Scientist: The target is a bacterial S-adenosylmethionine tRNA ribosyltransferase.

Target sequence: MDGGARLEQAIGELLDLRRPGTTICPSEAARRVDPAEWRELMPAARAAAGRLAAAGQVEVTQGGVVVDVATARGPVRIRRPEG

Starting minibinder: LEELARAIKELLTEYGAEITFQEALRQVEDFEYYLPLGISAVDIVQSLMEMYKDDIKDKKTRKRVFKKILKLMEKFMGVEITPEDWAEVDKMYQ

Backbone model:
Amino acid sequence: MDGGARLEQAIGELLDLRRPGTTICPSEAARRVDPAEWRELMPAARAAAGRLAAAGQVEVTQGGVVVDVATARGPVRIRRPEG
Amino acid sequence: LEELARAIKELLTEYGAEITFQEALRQVEDFEYYLPLGISAVDIVQSLMEMYKDDIKDKKTRKRVFKKILKLMEKFMGVEITPEDWAEVDKMYQ
């Protein structure tokens, strides 16, 4: 729970620091946790975004369309739900 | 990677985006992460353009910038941009 919980926390912190309606990407969360080894954290960062999305705390998008990060390939954006 | 990051920073700044060299470098590092995974350059640049959509509001301008970034990736990373890729960008901005 420790590594994944840190990445979930990082996603929340980044979104809280940004203006409402902005987006972040998984690499920003990974860099916040470990800037030297962020690439190794990328699968965990994407999984953390997925858990937050399943809990209704974020949306993961590609091209502005909500996607399931578990099946999406390539870069995604992470945002707070607008509703 | 620094050469590409500098070029991207200069390009986006020319079209009104506020971006630092370090931010551009992080974007280029993301390109290097995704390309070996088989992710197309078009999909990679689409994500970058979404980040600056509010900075570059004109749709025709965003299309031009998109294509210029793809050309920079060809030049500095050796990425092949296929005719199908160019057509996909045109469809995105119709």

Colleague: Every structure and outcome here is a computed prediction, with no binding measurements behind it.

Scientist: How would binding shift if the binder's serine 47 changed to aspartate?

Colleague: It would probably strengthen, and this variant becomes the reference, our best design so far. Both side chains rest on the target's Pro75 from helix 3, but aspartate adds a salt bridge to the target's Arg77, the likely source of the gain.

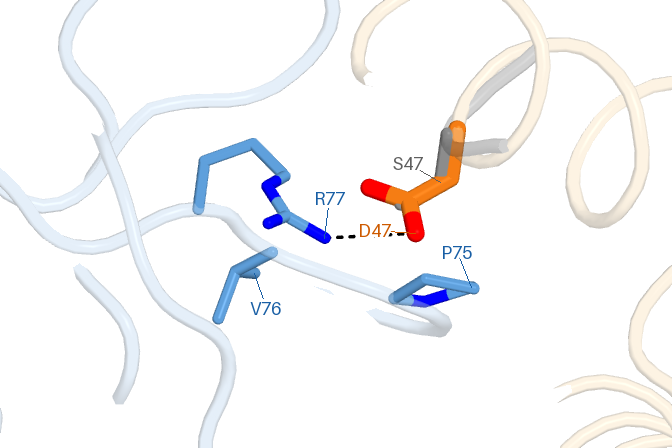
Serine 47 to aspartate beside target Pro75, Val76 and Arg77, with the old side chain gray, the new one orange and target residues blue. Only one of the repeated predictions is pictured each time, with dashes for its possible hydrogen bonds; the text goes by what most predictions agree on, which may be fewer bonds.

Scientist: Is the tyrosine 34 to valine variant a stronger or weaker binder than the reference?

Colleague: Far weaker, by prediction. From helix 2, tyrosine hydrogen-bonds to the target's Arg46 and lies against its Gly74 and Pro75. The variant has no reliable placement, perhaps because valine is too short to span that surface. Tyrosine stays.

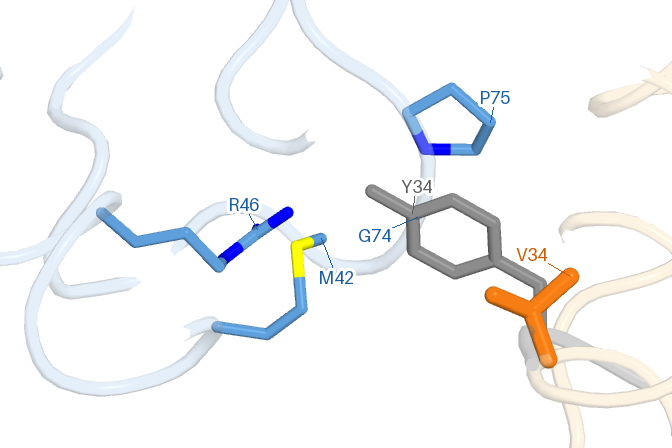
Tyrosine 34 to valine, overlaid on the reference pose near target Met42, Arg46, Gly74 and Pro75.

Scientist: Is the variant with glutamate 29 to leucine and glutamate 50 to arginine predicted to be the better binder?

Colleague: No, predicted far worse, so neither is kept. The binder's Glu29 forms a salt bridge with target Arg31, while its Glu50 only grazes target Gly64. The variant's contacts are uncertain, but losing two acids and adding a positive charge plausibly suits this arginine-rich site poorly.

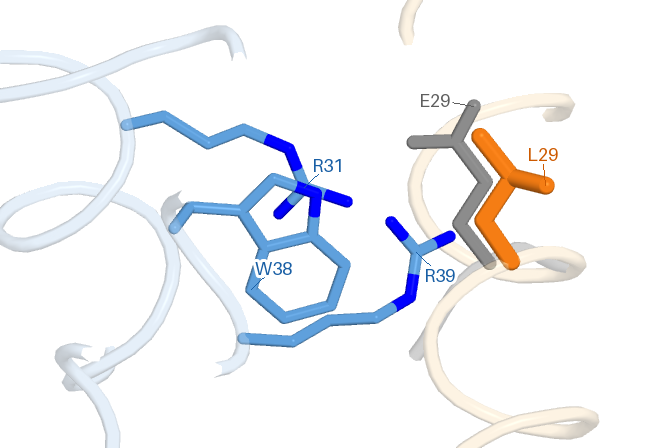
Glutamate 29 to leucine, overlaid on the reference pose near target Arg31, Trp38 and Arg39.

Scientist: Do arginine 26 to glutamine, tyrosine 34 to threonine and isoleucine 44 to methionine do anything to binding?

Colleague: Yes, they greatly weaken predicted binding and are dropped. Glutamine preserves the backbone hydrogen bond and packing with target Arg31, and methionine, like isoleucine, just brushes target Pro75. Threonine loses the tyrosine's contacts, making it the main suspect, especially after valine's result.

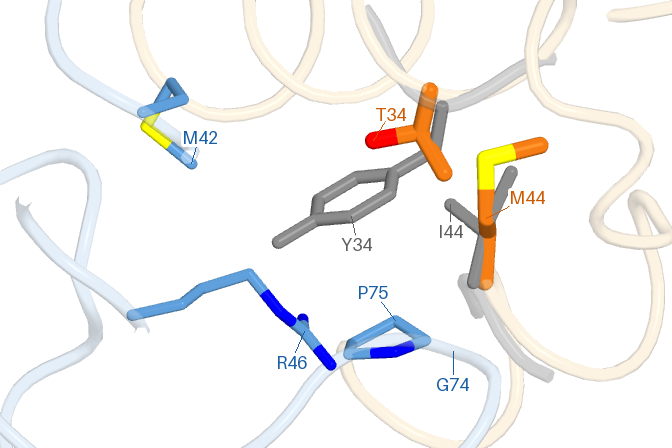
Tyrosine 34 to threonine and isoleucine 44 to methionine, with target Met42, Arg46, Gly74 and Pro75.

Scientist: How would binding shift with arginine 26 to proline and aspartate 30 to glycine?

Colleague: It would likely weaken sharply, so the reference stands. Proline still touches target Arg31 but loses the backbone hydrogen bond. Glycine gives up aspartate's salt bridge to that arginine and hydrogen bond to target Ser27. Both replacements may also destabilize helix 2. New contacts from binder Gln27 to target Arg77 and binder Glu29 to target Trp38 don't compensate.

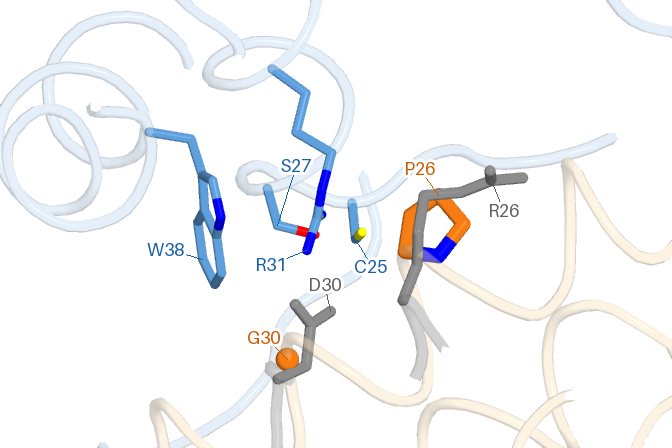
Aspartate 30 to glycine and arginine 26 to proline, with target Cys25, Ser27, Arg31 and Trp38.

Scientist: Is the glutamate 10 to aspartate variant stronger or weaker?

Colleague: Neither, it's predicted about on par, and glutamate stays. This helix 1 position makes no lasting target contact with either acid.

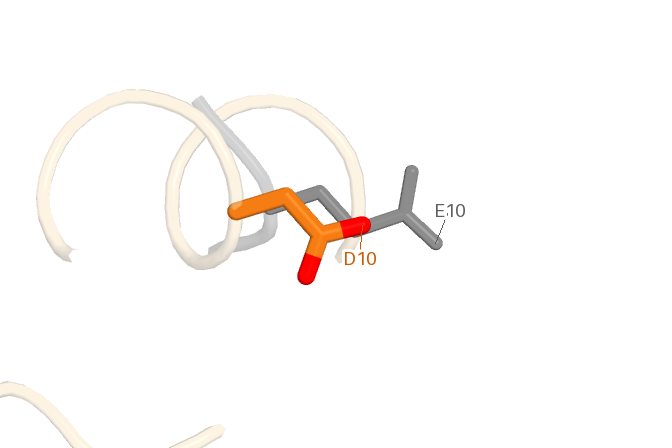
Glutamate 10 to aspartate, with no target residue close enough to draw.

Scientist: Do glutamate 29 to isoleucine, isoleucine 44 to valine and glutamate 50 to isoleucine make a better binder?

Colleague: No, predicted worse, and they are set aside. The new side chains settle against the target's Trp38, Pro75 and Gly63, respectively, and binder Arg26 shifts its packing from target Arg31 to target Glu28, forming a salt bridge. But position 29's bridge to target Arg31 disappears, and the added nonpolar contact may not repay that loss.

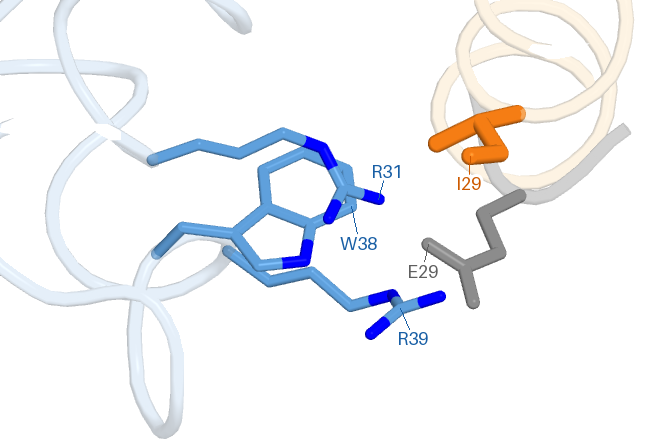
Glutamate 29 to isoleucine, with target Arg31, Trp38 and Arg39.

Scientist: Do tyrosine 34 to tryptophan and methionine 51 to alanine affect binding at all?

Colleague: Yes, they strengthen predicted binding, and both enter the reference. Tryptophan trades the hydrogen bond to target Arg46 for broader packing across the target's Met42, Arg46, Gly74 and Pro75. Alanine only skims target Thr23 and Arg77, while binder Glu50 now leans on that arginine. This variant alone can't tell us which edit helps.

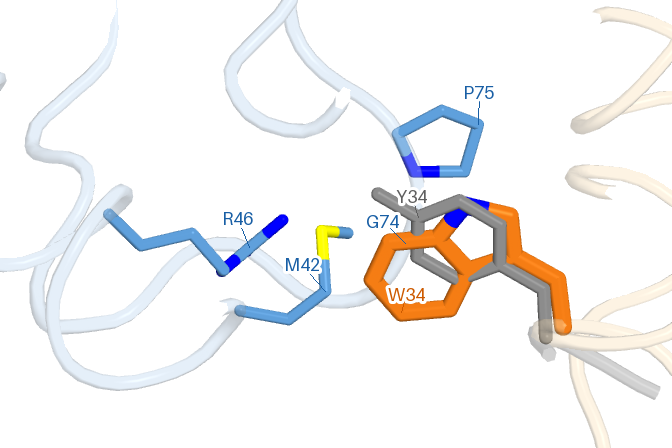
Tyrosine 34 to tryptophan, with target Met42, Arg46, Gly74 and Pro75.

Scientist: How would binding respond to arginine 26 to tyrosine?

Colleague: It would probably not shift, so arginine stays. Tyrosine keeps the backbone hydrogen bond and packing with target Arg31. It also removes a positive charge close to that residue, apparently to little effect.

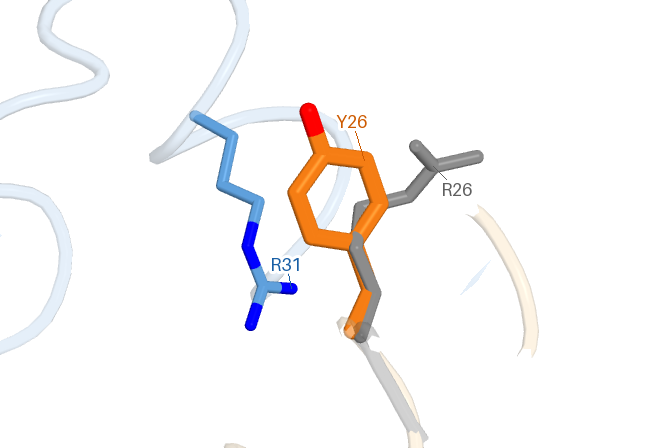
Arginine 26 to tyrosine, beside target Arg31.

Scientist: Is a variant with glutamine 46 to histidine, aspartate 47 to leucine and glutamate 50 to tyrosine stronger or weaker?

Colleague: Much weaker in the prediction, and it's discarded. The original helix 3 residues touch the target's Gly63, Pro75 and Arg77, whereas the variant can't be placed with confidence. Removing both acids beside that arginine, salt bridge included, is a plausible cause.

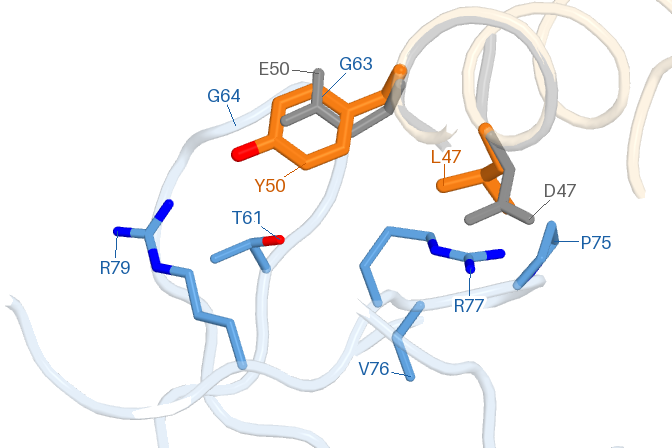
Aspartate 47 to leucine and glutamate 50 to tyrosine, overlaid on the reference pose near target residues including Gly63, Pro75 and Arg77.

Scientist: Is changing tryptophan 34 to tyrosine again predicted to give a better binder?

Colleague: No, predicted comparable, so tryptophan remains. Tyrosine regains the hydrogen bond to target Arg46 but covers less surface, and binder Glu50 moves from target Arg77 to Gly63. Either ring seems to serve, which suggests that methionine 51 to alanine contributes to the earlier gain, though its faint contacts don't explain how.

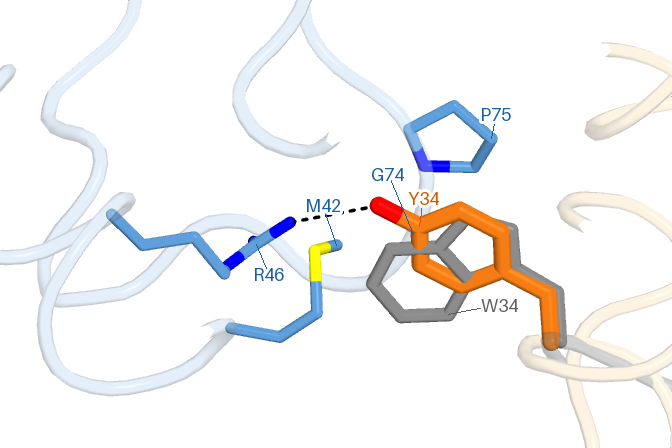
Tryptophan 34 to tyrosine, with target Met42, Arg46, Gly74 and Pro75.

Scientist: Do glutamine 46 to tyrosine and alanine 51 to glycine do anything to binding?

Colleague: Yes, modelled binding falls steeply, and neither carries forward. Glutamine sits against target Gly63 and alanine hardly reaches the target, while the variant yields no dependable pose. A bulky ring might crowd the target's loop, or glycine might loosen helix 3.

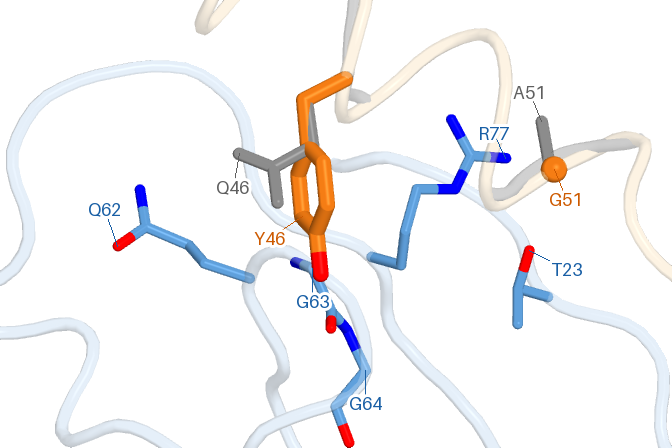
Glutamine 46 to tyrosine and alanine 51 to glycine, overlaid on the reference pose near target residues including Thr23, Gly63 and Arg77.

Scientist: How would binding shift with arginine 26 to asparagine and aspartate 47 to serine?

Colleague: It would probably hold level, leaving the reference unchanged. Serine loses the salt bridge to target Arg77. However, asparagine adds a hydrogen bond to target Arg31, and binder Glu50 gains others to the target's Thr61 and the backbone of its Gly63 and Gly64. These may offset the loss.

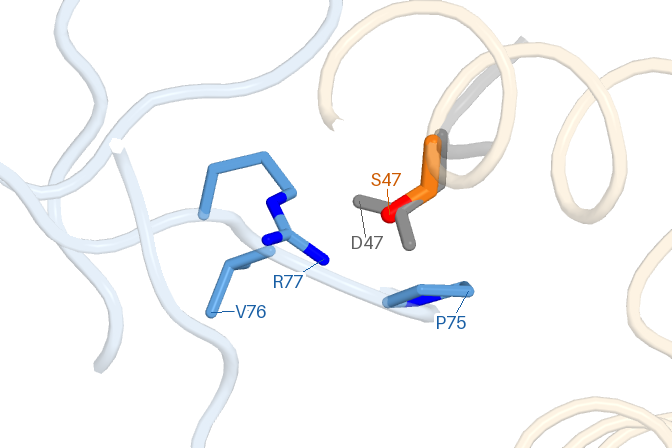
Aspartate 47 to serine, with target Pro75, Val76 and Arg77.

Scientist: Is the variant with glutamate 23 to lysine, arginine 26 to histidine and aspartate 43 to methionine stronger or weaker?

Colleague: Predicted stronger, and it becomes the reference. Lysine forms a salt bridge with target Glu28, where glutamate has no stable contact. Histidine retains the contacts with target Arg31 without arginine's like charge, and methionine rests on target Pro75, which aspartate scarcely reaches. Each could help, but none is tested alone.

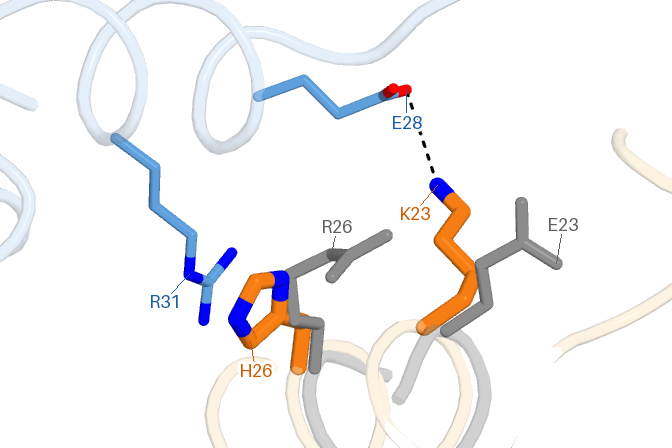
Arginine 26 to histidine and glutamate 23 to lysine, with target Glu28 and Arg31.

Scientist: Is the proline 36 to aspartate variant predicted to bind better?

Colleague: No, predicted far worse, so proline stays. It has no persistent target contact and the variant's placement is uncertain, so contacts don't explain this. Proline may shape the end of helix 2, positioning binder Leu37 and Ile39 against target Arg73.

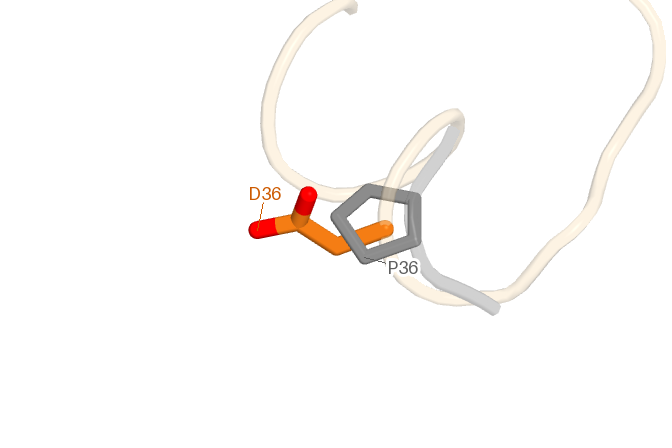
Proline 36 to aspartate, overlaid on the reference pose, with no target residue close enough to draw.

Scientist: Do glutamine 27 to histidine and phenylalanine 31 to methionine change binding at all?

Colleague: Not really, they're predicted neutral and aren't adopted. Both sit in helix 2, but neither engages the target consistently before or after.

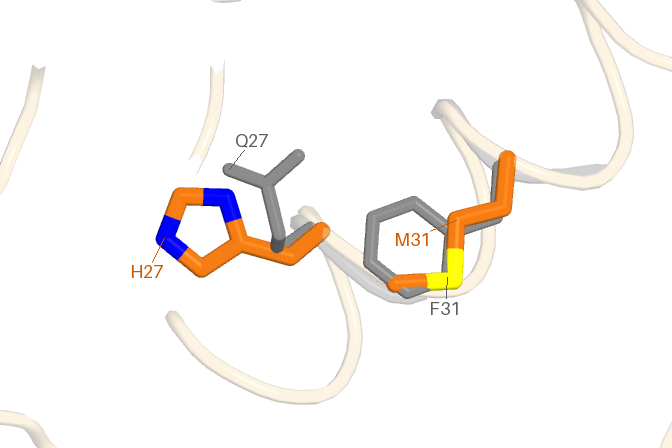
Glutamine 27 to histidine and phenylalanine 31 to methionine, with no target residue close enough to draw.

Scientist: Which design comes out best overall?

Colleague: The current reference, predicted to bind far better than the start. It carries Lys23, His26, Trp34, Met43, Asp47 and Ala51, and its interface is modelled with confidence.

Final sequence: LEELARAIKELLTEYGAEITFQKALHQVEDFEYWLPLGISAVMIVQDLMEAYKDDIKDKKTRKRVFKKILKLMEKFMGVEITPEDWAEVDKMYQ

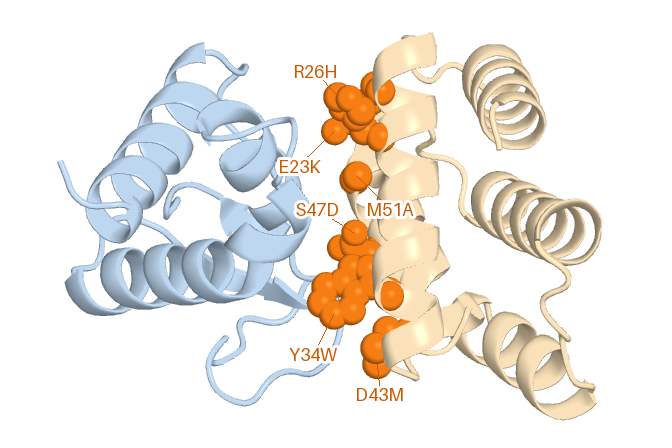
The final complex, with the target pale blue, the binder pale orange and side chains that differ from the start as orange spheres.

Scientist: So what does this target want from a binder?

Colleague: The predictions favor acids facing its arginines: binder Glu29 and Asp30 at target Arg31, and binder Asp47 and Glu50 at target Arg77, though hydrogen bonds elsewhere may replace the latter salt bridge. They also favor a large aromatic, tyrosine or tryptophan, at binder position 34. Beside it, the unedited Tyr33 covers the target's Trp38, Arg39 and Met42.

Binder Lys23, His26 and Met43 are favored as a set, adding a charge pair with target Glu28 and nonpolar contact with target Pro75. Binder position 26 accepts several side chains that preserve its backbone hydrogen bond.

The predictions argue against small residues at binder position 34, stripping the interface acids and replacing Pro36 with aspartate. Combinations that put glycine or a new proline into the contacting helices also fare poorly.